# Reading an antibody interface with the penicillinase repressor

The target is a penicillinase repressor from Faecalibaculum, or possibly one domain of it, and the binder is an antibody Fv.

Target sequence: MKKFTKKESQVMDILWCEGKPLTAREISDRISEMSVYSVQQVLSRLLEGNIIQVAGITHNRNAIARQYEPSMQEADYLASIANSRETCRLFAQNFVDAGASLEELNELEARIRTRIRELKDQSS

Starting design: VH: QITLKESGPTLVKPTQTLTLTCTFSGFSKSEYVSGDSWIRQPPGKALEWLASILSSGPKYYNPSLKSRLTVTKDTSKNQVVLTMTNMDPVDTATYYCARGLAGYLEYWGQGTLVTVSS VL: DIQMTQSPSSLSTSVGDRVTITCRASQDIADVLAWYQQKPGKAPKLLIYDADSLQSGVASRFSGSGSGTDFTFTISSLQPEDVATYFCQQGYEPPLTFGQGTKLEIK

Folding the sequences together gives this model.
Amino acid sequence: MKKFTKKESQVMDILWCEGKPLTAREISDRISEMSVYSVQQVLSRLLEGNIIQVAGITHNRNAIARQYEPSMQEADYLASIANSRETCRLFAQNFVDAGASLEELNELEARIRTRIRELKDQSS
Amino acid sequence: QITLKESGPTLVKPTQTLTLTCTFSGFSKSEYVSGDSWIRQPPGKALEWLASILSSGPKYYNPSLKSRLTVTKDTSKNQVVLTMTNMDPVDTATYYCARGLAGYLEYWGQGTLVTVSS
Amino acid sequence: DIQMTQSPSSLSTSVGDRVTITCRASQDIADVLAWYQQKPGKAPKLLIYDADSLQSGVASRFSGSGSGTDFTFTISSLQPEDVATYFCQQGYEPPLTFGQGTKLEIK
């Protein structure tokens, strides 16, 4: 999938971090450089792409407002944009070399072994 | 190929209602859009935004013209329709439809000149 | 309403020259500004969005910068096909508003 634009990233960061559905106004209040209108434009694109969904409707400031929530987890997004083999390899290498605990390394090794087995089974 | 095409009358008498239709074609399933807009440009003058309808439903109108404008969308026909009531000679302009991605006007129709005269 | 003021209103310069056009917003619009090119009898074409992001398929000689109220559009090396009128547009809040335009000509 395509990388988010700067504004799409700002909106998604708010939605992923918040943990509850938000209106366009509530999102705009958390991003000082984006008006409600700018947020609505971004939300409309993200909704069209099924990146977010409408979670409900609320009555706010004398109007009915839609509440939005992520349809996609942040980890899934990060994995999808790293679908260049070289980029994925570099992220994995850096995690293994610098970031991973022993327990995390063991879990990764198990997943890698399982995937290698699956691929060998498909080569027939 | 992506295209937007405005259609409707090119000559309108004062007080009549203008109805313009924008027909979209060539957009793939992988292209995500934020919404559709109508913009006009009087001869030799600046562009003036009229209305937008977002793909998620909300509509926005130029407040100076709001009582005269209605924008609607027919997704089954890939069309957006602008209705503007009580036309006046000062409304003579080229009318454009446009489709926005991330809040900007990325795709434009060719424009249609609408002349308002008696 | 947010007023967009462009400078200069017209500009005549030579092929290969650097062109700079400025746009001032009457209030803070963050980076929510676009630049368009319009040739006679044609619809505008989006060149720059979010003040400094180049639209897909647009030549790299076009660039933009700025935030808040003061924005700049630059053509690094003017080409003959760049003769056009250039507009800024704020997308920060309705009504969406455009600059009056800068007519660019070649000497």
């Amino acid at each position: 999938m395509k990388k988010f634009t700067k504004k799409e990233s700002q909106v998604m960061d708010i939605l992923w971090c918040e943990g509850k559905p938000l209106t366009a106004r509530e999102i705009s209040d958390r991003i000082s450089e984006m008006s409600v209108y700018s947020v609505q434009q971004v939300l409309s694109r993200l909704l069209e792409g099924n990146i977010i969904q409408v979670a409900g409707i609320t009555h706010n400031r004398n109007a009915i407002a839609r509440q939005y929530e992520p349809s996609m987890q942040e980890a899934d997004y990060l994995a999808s944009i790293a679908n260049s083999r070289e980029t994925c390899r570099l992220f994995a290498q850096n995690f293994v070399d610098a970031g991973a605990s022993l327990e995390e390394l063991n879990e990764l090794e198990a997943r890698i072994r399982t995937r290698i087995r699956e691929l060998k089974d498909q080569s027939s | 190929q992506i295209t937007l095409k405005e259609s409707g009358p090119t000559l309108v008498k004062p007080t009549q209602t203008l109805t313009l239709t924008c027909t979209f074609s060539g957009f793939s399933k992988s292209e995500y859009v934020s919404g559709d807009s109508w913009i006009r440009q009087p001869p030799g003058k600046a562009l003036e935004w009229l209305a937008s309808i977002l793909s998620s439903g909300p509509k926005y109108y130029n407040p100076s013209l709001k009582s005269r404008l209605t924008v609607t969308k027919d997704t089954s026909k890939n069309q957006v329709v602008l209705t503007m009531t009580n036309m006046d000679p000062v409304d003579t302009a080229t009318y454009y439809c446009a489709r926005g991605l991330a809040g900007y006007l990325e795709y434009w129709g060719q424009g249609t000149l609408v002349t308002v005269s008696s | 309403d947010i007023q967009m003021t462009q400078s200069p209103s017209s500009l005549s310069t030579s092929v290969g020259d650097r062109v700079t056009i400025t746009c001032r917003a009457s209030q803070d619009i963050a980076d929510v500004l676009a630049w368009y090119q319009q040739k006679p009898g044609k619809a505008p074409k989006l060149l720059i969005y979010d003040a400094d992001s180049l639209q897909s398929g647009v030549a790299s000689r076009f660039s933009g910068s700025g935030s808040g109220t003061d924005f700049t559009f630059t053509i690094s090396s003017l080409q003959p096909e760049d003769v056009a009128t250039y507009f800024c547009q704020q997308g920060y809040e309705p009504p969406l508003t455009f600059g009056q335009g800068t007519k660019l000509e070649i000497k």

The site centres on a helical stretch from Tyr37 to Gly49, with Lys6 to Glu8, the Ser32 to Ser35 loop and the strand residue Arg66 nearby. Binder residues are always marked heavy or light, and unmarked residues belong to the target. Numbering runs sequentially along each chain.

All structures and outcomes here are computed predictions of binding, not measurements. Each design is made from, and compared with, the best so far, called the working design.

## Design 1: light V32N and L96V

With light V32N and L96V, the modelled interface improves greatly. The start has no reliable docked position, but now light Asn32, in CDR-L1, hydrogen bonds to Lys7 and the Glu33 backbone, as a valine side chain cannot. Light Val96, in CDR-L3, only grazes Tyr37. The asparagine seems the likelier cause, though neither mutation is tested alone. Both enter the working design.

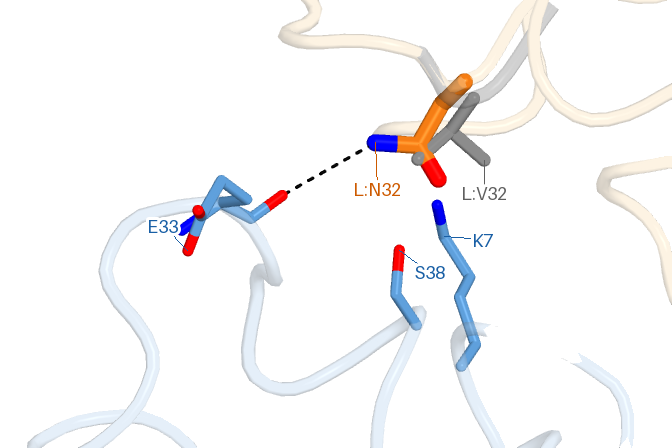
Light V32N beside Lys7, Glu33 and Ser38, with the old side chain gray, the new one orange and target residues blue. Here and below, any dashes link polar atoms that lie close in one sampled model; the discussion ignores those that don't recur across predictions.

## Design 2: heavy Y32L and G100D

Heavy Y32L and G100D leave the modelled interface about the same. In CDR-H1, leucine rests against Arg45 and Gly49 as tyrosine did, trades Ile51 for Glu48 and adds a backbone bond to Arg45. In CDR-H3, heavy Asp100 scarcely reaches Gln41, while its neighbours lose contacts there. Gains and losses may cancel, and neither mutation is kept.

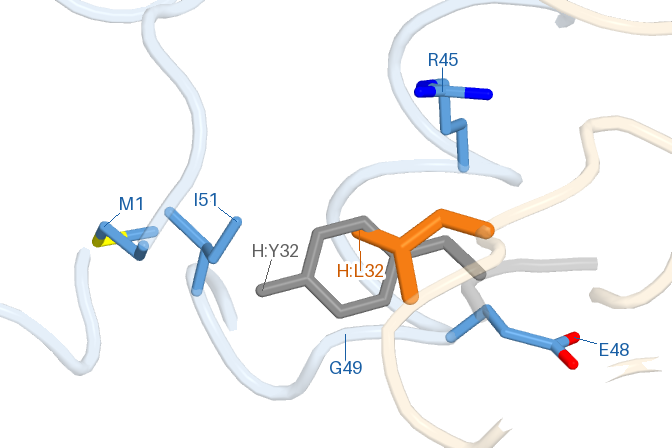
Heavy Y32L with Arg45, Glu48, Gly49 and Ile51.

## Design 3: heavy S34A and L54F

After heavy S34A and L54F, the modelled interface deteriorates sharply. Heavy Ser34 had contacted Ser44 and Arg45, and heavy Leu54, in CDR-H2, had nestled against Gln40, Gln41 and Ser44. No dependable pose remains. The larger ring may crowd the helix, or the lost hydroxyl may matter. Both mutations are dropped.

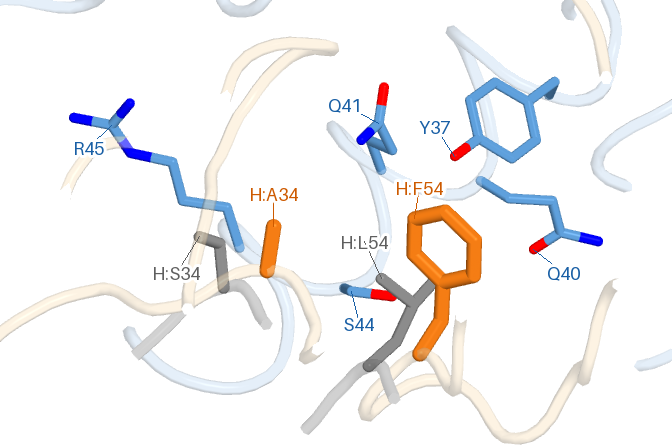
Heavy L54F and S34A near Gln40, Gln41, Ser44 and Arg45.

## Design 4: heavy L101T and E106Q

Heavy L101T and E106Q make the modelled interface deteriorate severely. In CDR-H3, heavy Leu101 had lain against Gln41, and heavy Glu106 had formed a salt bridge with Arg45. Losing that charge pair is a plausible reason why the variant has no convincing placement, though the smaller threonine may contribute. The working design stands.

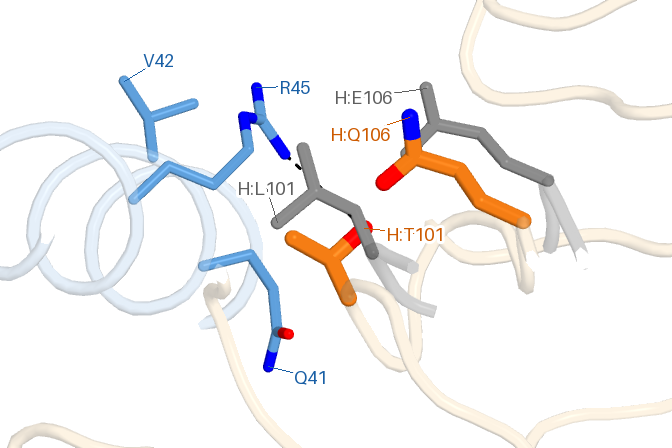
Heavy L101T and E106Q with Gln41, Val42 and Arg45.

## Design 5: heavy A102N and light G91L

With heavy A102N and light G91L, the modelled interface improves. Heavy Ala102 had contacted Tyr37 and Gln41, whereas asparagine hydrogen bonds to Thr5 and Glu8 and leans on Val42. Light Leu91 gives Tyr37 a hydrophobic partner where glycine hardly reached. Heavy Ser34 also gains a bond to Gln41, although some nearby packing is lost. Either mutation could be responsible, and both are carried forward.

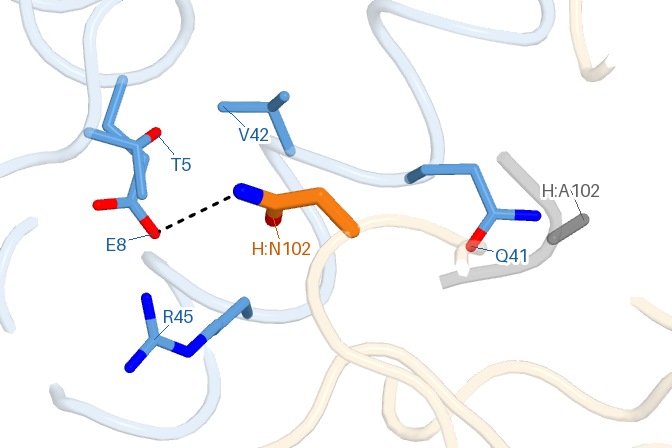
Heavy A102N near Thr5, Glu8 and Val42, with the old binder laid onto the new pose.

## Design 6: heavy G103D, light D52T and E93G

When heavy G103D joins light D52T and E93G, the modelled interface deteriorates. Heavy Asp103 exchanges glycine's backbone bond to Gln41 for packing there and a salt bridge with Arg45. Meanwhile, heavy Tyr32 and Ser34 lose hydrogen bonds to the helix, which may outweigh the gain. Neither light position makes much contact before or after. None of the three is retained.

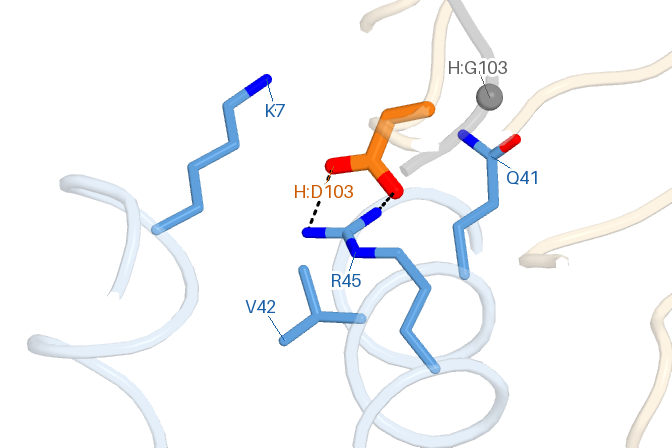
Heavy G103D beside Gln41 and Arg45.

## Design 7: heavy G100E, N102A and G103Q

Under heavy G100E, N102A and G103Q, the modelled interface deteriorates. Heavy Glu100 bonds to Gln41, and heavy Gln103 to Lys7, but alanine gives up the bonds to Thr5 and Glu8. Heavy Ser34 also loses its bonds to Gln41 and Ser44. The new polar contacts apparently fail to repay the old, so the variant is set aside.

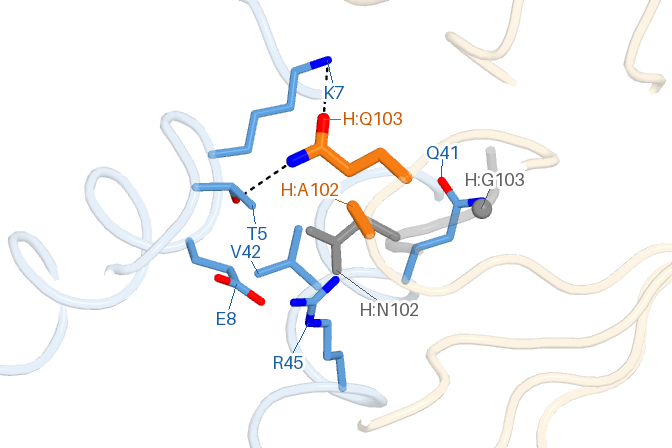
Heavy N102A and G103Q with Thr5, Lys7, Glu8 and Gln41.

## Design 8: heavy N102S and light D31A

Heavy N102S and light D31A cause the modelled interface to deteriorate. Serine, shorter than asparagine, no longer bonds to Thr5 and Glu8, while alanine removes the salt bridges from light Asp31 to Lys6 and Lys7. Either loss could explain the result, and neither mutation stays.

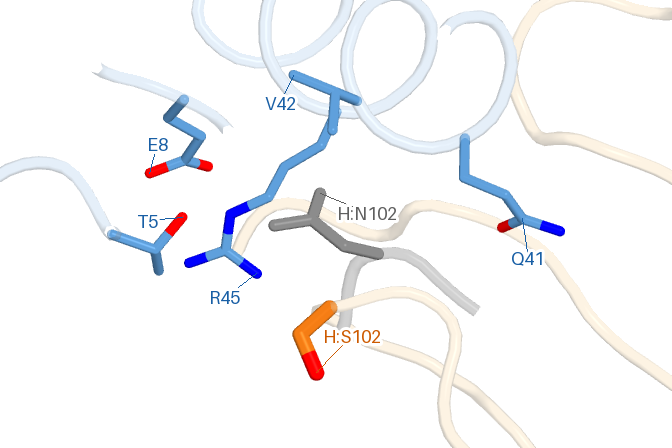
Heavy N102S near Thr5, Glu8 and Arg45.

## Design 9: heavy G103D and light V96L

With heavy G103D and light V96L, the modelled interface is essentially unchanged. Heavy Asp103 again pairs with Arg45 while heavy Tyr32 and Ser34 lose hydrogen bonds, perhaps an even trade here. Light Leu96 sits against Tyr37, as valine does in the working design, which remains in place.

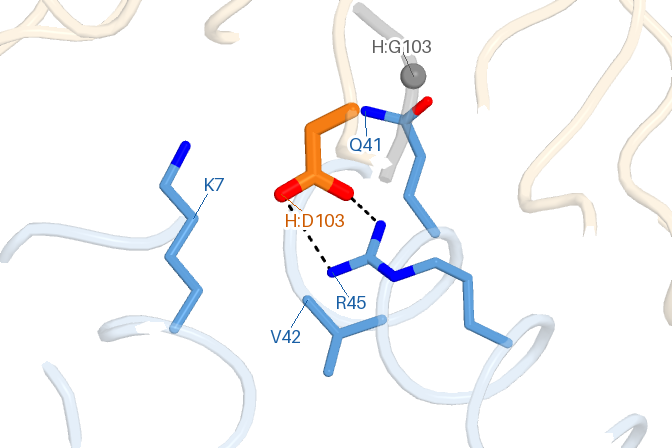
Heavy G103D with Lys7, Gln41, Val42 and Arg45.

## Design 10: light D31Q and P94W

Light D31Q and P94W come next, and the modelled interface deteriorates badly. Glutamine lacks the charge that paired light Asp31 with Lys6 and Lys7. Tryptophan puts a bulky ring where light Pro94 met Tyr37 and removes proline's backbone restraint. Either could account for the absence of a credible pose, and both are discarded.

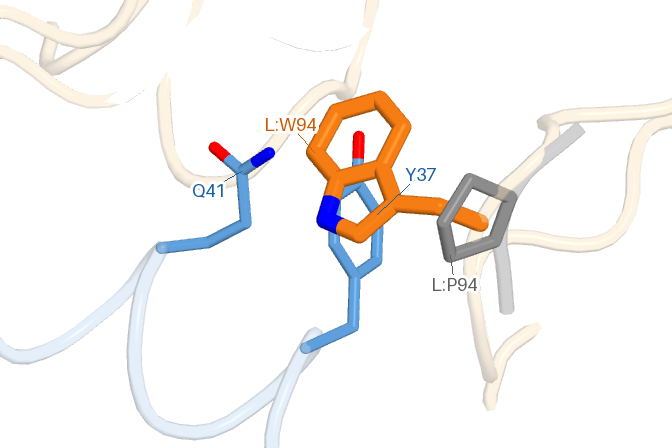
Light P94W near Tyr37 and Gln41, with the variant laid onto the earlier design's pose.

## Design 11: heavy S34D and light N32D

Following heavy S34D and light N32D, the modelled interface deteriorates. Heavy Asp34 keeps the backbone bond to Ser44 but loses Gln41. Light Asp32 forms a salt bridge with Lys7 yet lacks the bonds to Ser38 and the Glu33 backbone, possibly because aspartate cannot donate hydrogen bonds as asparagine does. Neither is adopted.

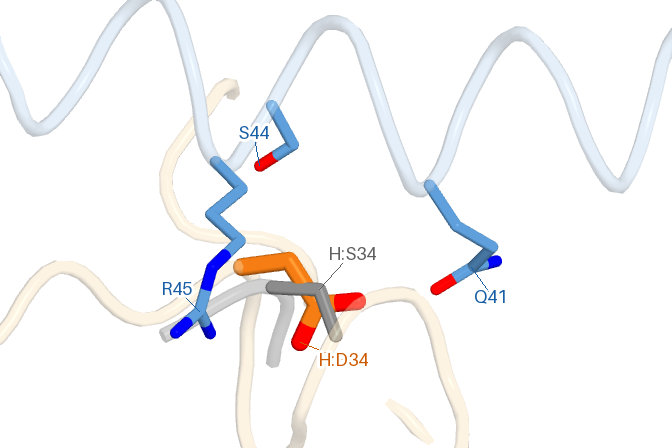
Heavy S34D beside Gln41, Ser44 and Arg45.

## Design 12: heavy Y32E and V33D

With heavy Y32E and V33D, the modelled interface deteriorates greatly. Heavy Tyr32 had covered Glu48 and Gly49 and bonded to Arg45, whereas glutamate merely brushes Arg45. Heavy position 33 stays peripheral. The pose shifts, and heavy Ser34 loses its bond to Gln41. Two new acids near Glu48 may be repelled, and both are left behind.

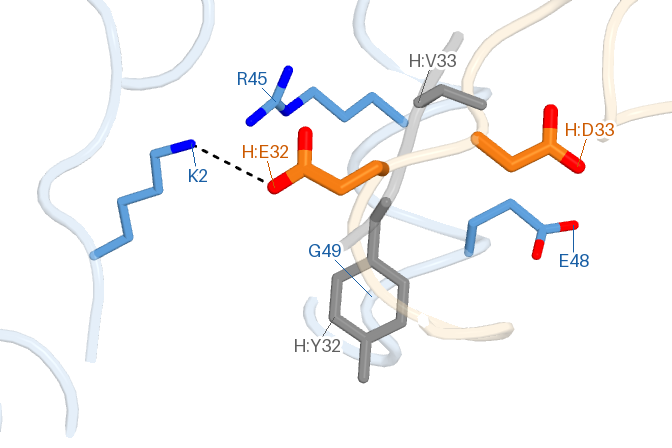
Heavy Y32E and V33D with Arg45, Glu48 and Gly49.

## Design 13: heavy S34P and N102A, light N32V

Combining heavy S34P and N102A with light N32V makes the modelled interface deteriorate drastically. No trustworthy placement survives. The three original side chains had hydrogen bonded to partners including Gln41, Glu8 and Lys7, and none of the replacements can do so. Proline may also distort CDR-H1. The effects cannot be separated, and the working design holds.

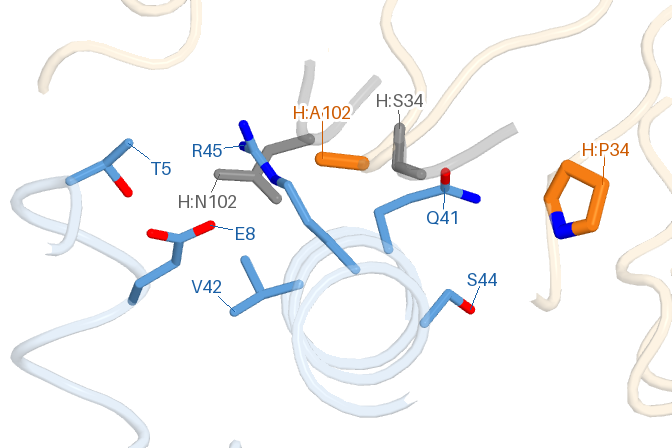
Heavy N102A and S34P near Thr5, Glu8, Gln41 and Ser44.

## Design 14: heavy Y32D and V33W, light Y92L

Given heavy Y32D and V33W plus light Y92L, the modelled interface deteriorates. Heavy Asp32 gains salt bridges with Lys2 and Arg45 but leaves Glu48 and Gly49, and heavy Trp33 finds little to touch. Light Leu92 preserves the Ser35 contacts and adds a backbone bond to Ser38. Heavy Ser34, Leu54 and Ser55 all lose contacts with Ser44, which may cost more than the salt bridges supply. Nothing is kept.

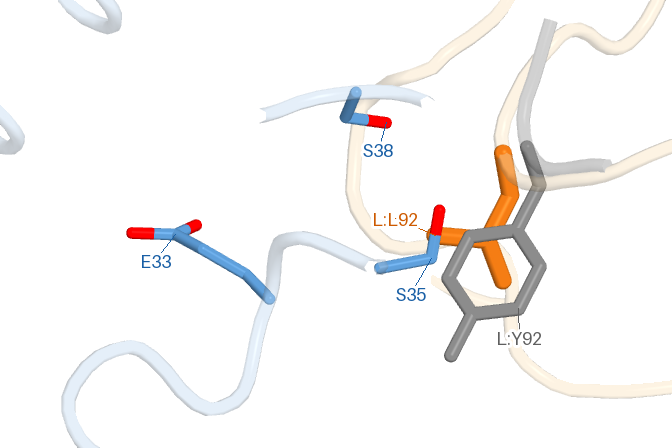
Light Y92L beside Glu33, Ser35 and Ser38.

## Design 15: heavy G100A and G103D, light V96L

With heavy G100A and G103D and light V96L, the modelled interface improves. Heavy Asp103 now pairs with Arg45 while keeping the backbone bond to Gln41, and light Leu96 maintains the Tyr37 packing. Heavy Tyr32 and Ser34 again lose hydrogen bonds, but the serine gains one to Arg45, and light Tyr92 reaches Met34.

Only heavy G100A separates this from design 9, so alanine makes the difference in this background. Since it hardly touches Gln41, it may act by restraining the loop. All three mutations join the working design.

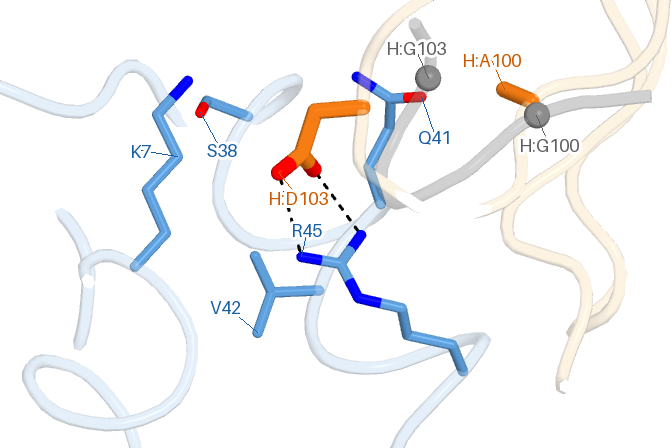
Heavy G103D and G100A with Ser38, Gln41 and Arg45.

## Design 16: heavy S55L, S56D and N102Y

After heavy S55L, S56D and N102Y, the modelled interface deteriorates. Heavy Leu55 trades a bond to the Ser44 backbone for contact with Glu48. Heavy Asp56 gains a salt bridge with Arg66 but loses backbone bonds to Ser44 and Arg66. Heavy Tyr102 rests on Thr5, which asparagine by now only skims. Heavy Tyr32 leaves Arg45, Glu48 and Gly49 for Lys2, suggesting a poorer fit along the helix. The mutations are dropped.

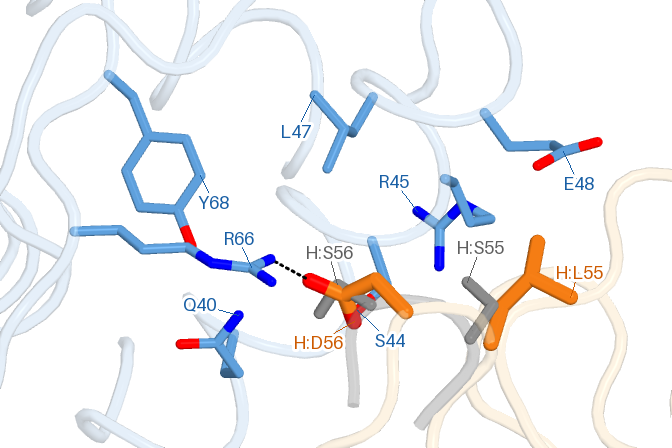
Heavy S56D and S55L near Ser44, Leu47, Glu48 and Arg66.

## Design 17: heavy S52Y and L54S

Heavy S52Y and L54S make the modelled interface deteriorate. Heavy Tyr52 bonds to Gln41 where serine only grazed Tyr37, but heavy Ser54 forfeits leucine's packing against Gln40 and Gln41. Backbone bonds to Glu48 and Arg66 also disappear. The new bond seems insufficient compensation, and neither mutation is retained.

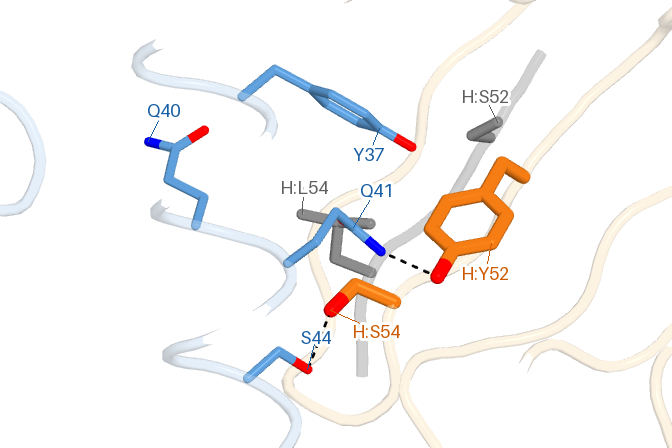
Heavy L54S and S52Y with Tyr37, Gln40 and Gln41.

## What this target wants from a binder

Design 15 is the best overall. It carries heavy G100A, A102N and G103D with light V32N and G91L, and light position 96 has returned to leucine. Its modelled interface improves greatly on the start, though the prediction is only moderately confident.

Final design: VH: QITLKESGPTLVKPTQTLTLTCTFSGFSKSEYVSGDSWIRQPPGKALEWLASILSSGPKYYNPSLKSRLTVTKDTSKNQVVLTMTNMDPVDTATYYCARALNDYLEYWGQGTLVTVSS VL: DIQMTQSPSSLSTSVGDRVTITCRASQDIADNLAWYQQKPGKAPKLLIYDADSLQSGVASRFSGSGSGTDFTFTISSLQPEDVATYFCQQLYEPPLTFGQGTKLEIK

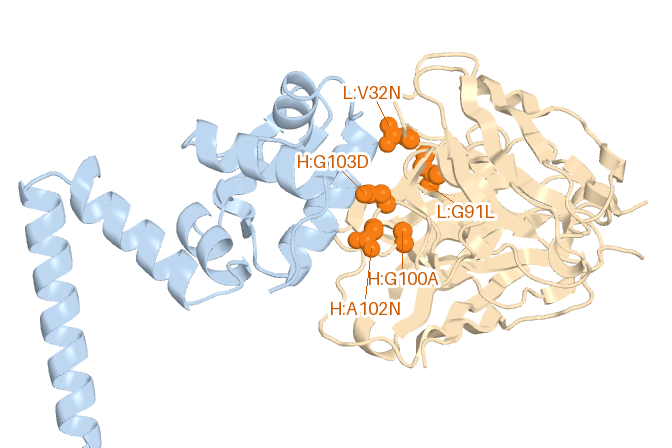
The final complex, with the target pale blue, the binder pale orange and side chains that differ from the start as orange spheres.

Along the central helix, the predictions favor hydrophobic cover for Tyr37 from heavy Tyr60 and light Pro94 and Leu96. They also favor leucine at heavy 54 against Gln40 and Gln41, and a sizeable uncharged residue at heavy 32 over Arg45, Glu48 and Gly49. Small hydroxyl side chains at heavy 34, 55 and 56 supply hydrogen bonds. Heavy Asp103 complements Arg45, but comes with a gain only alongside heavy Ala100.

Beside the helix, the predictions favor an acid at light 31 for Lys6, an amide at light 32 for Lys7 and the Glu33 backbone, and light Tyr92 against Met34 and Ser35. Asparagine appears preferred at heavy 102, although its final contacts are faint.

Because mutations come in groups, the warnings are tentative. The predictions disfavor acids at heavy 32 to 34, large rings at heavy 54 or light 94, and removing the charge from light Asp31 or heavy Glu106. Above all, they give little reward for a new salt bridge that comes at the expense of existing hydrogen bonds and packing.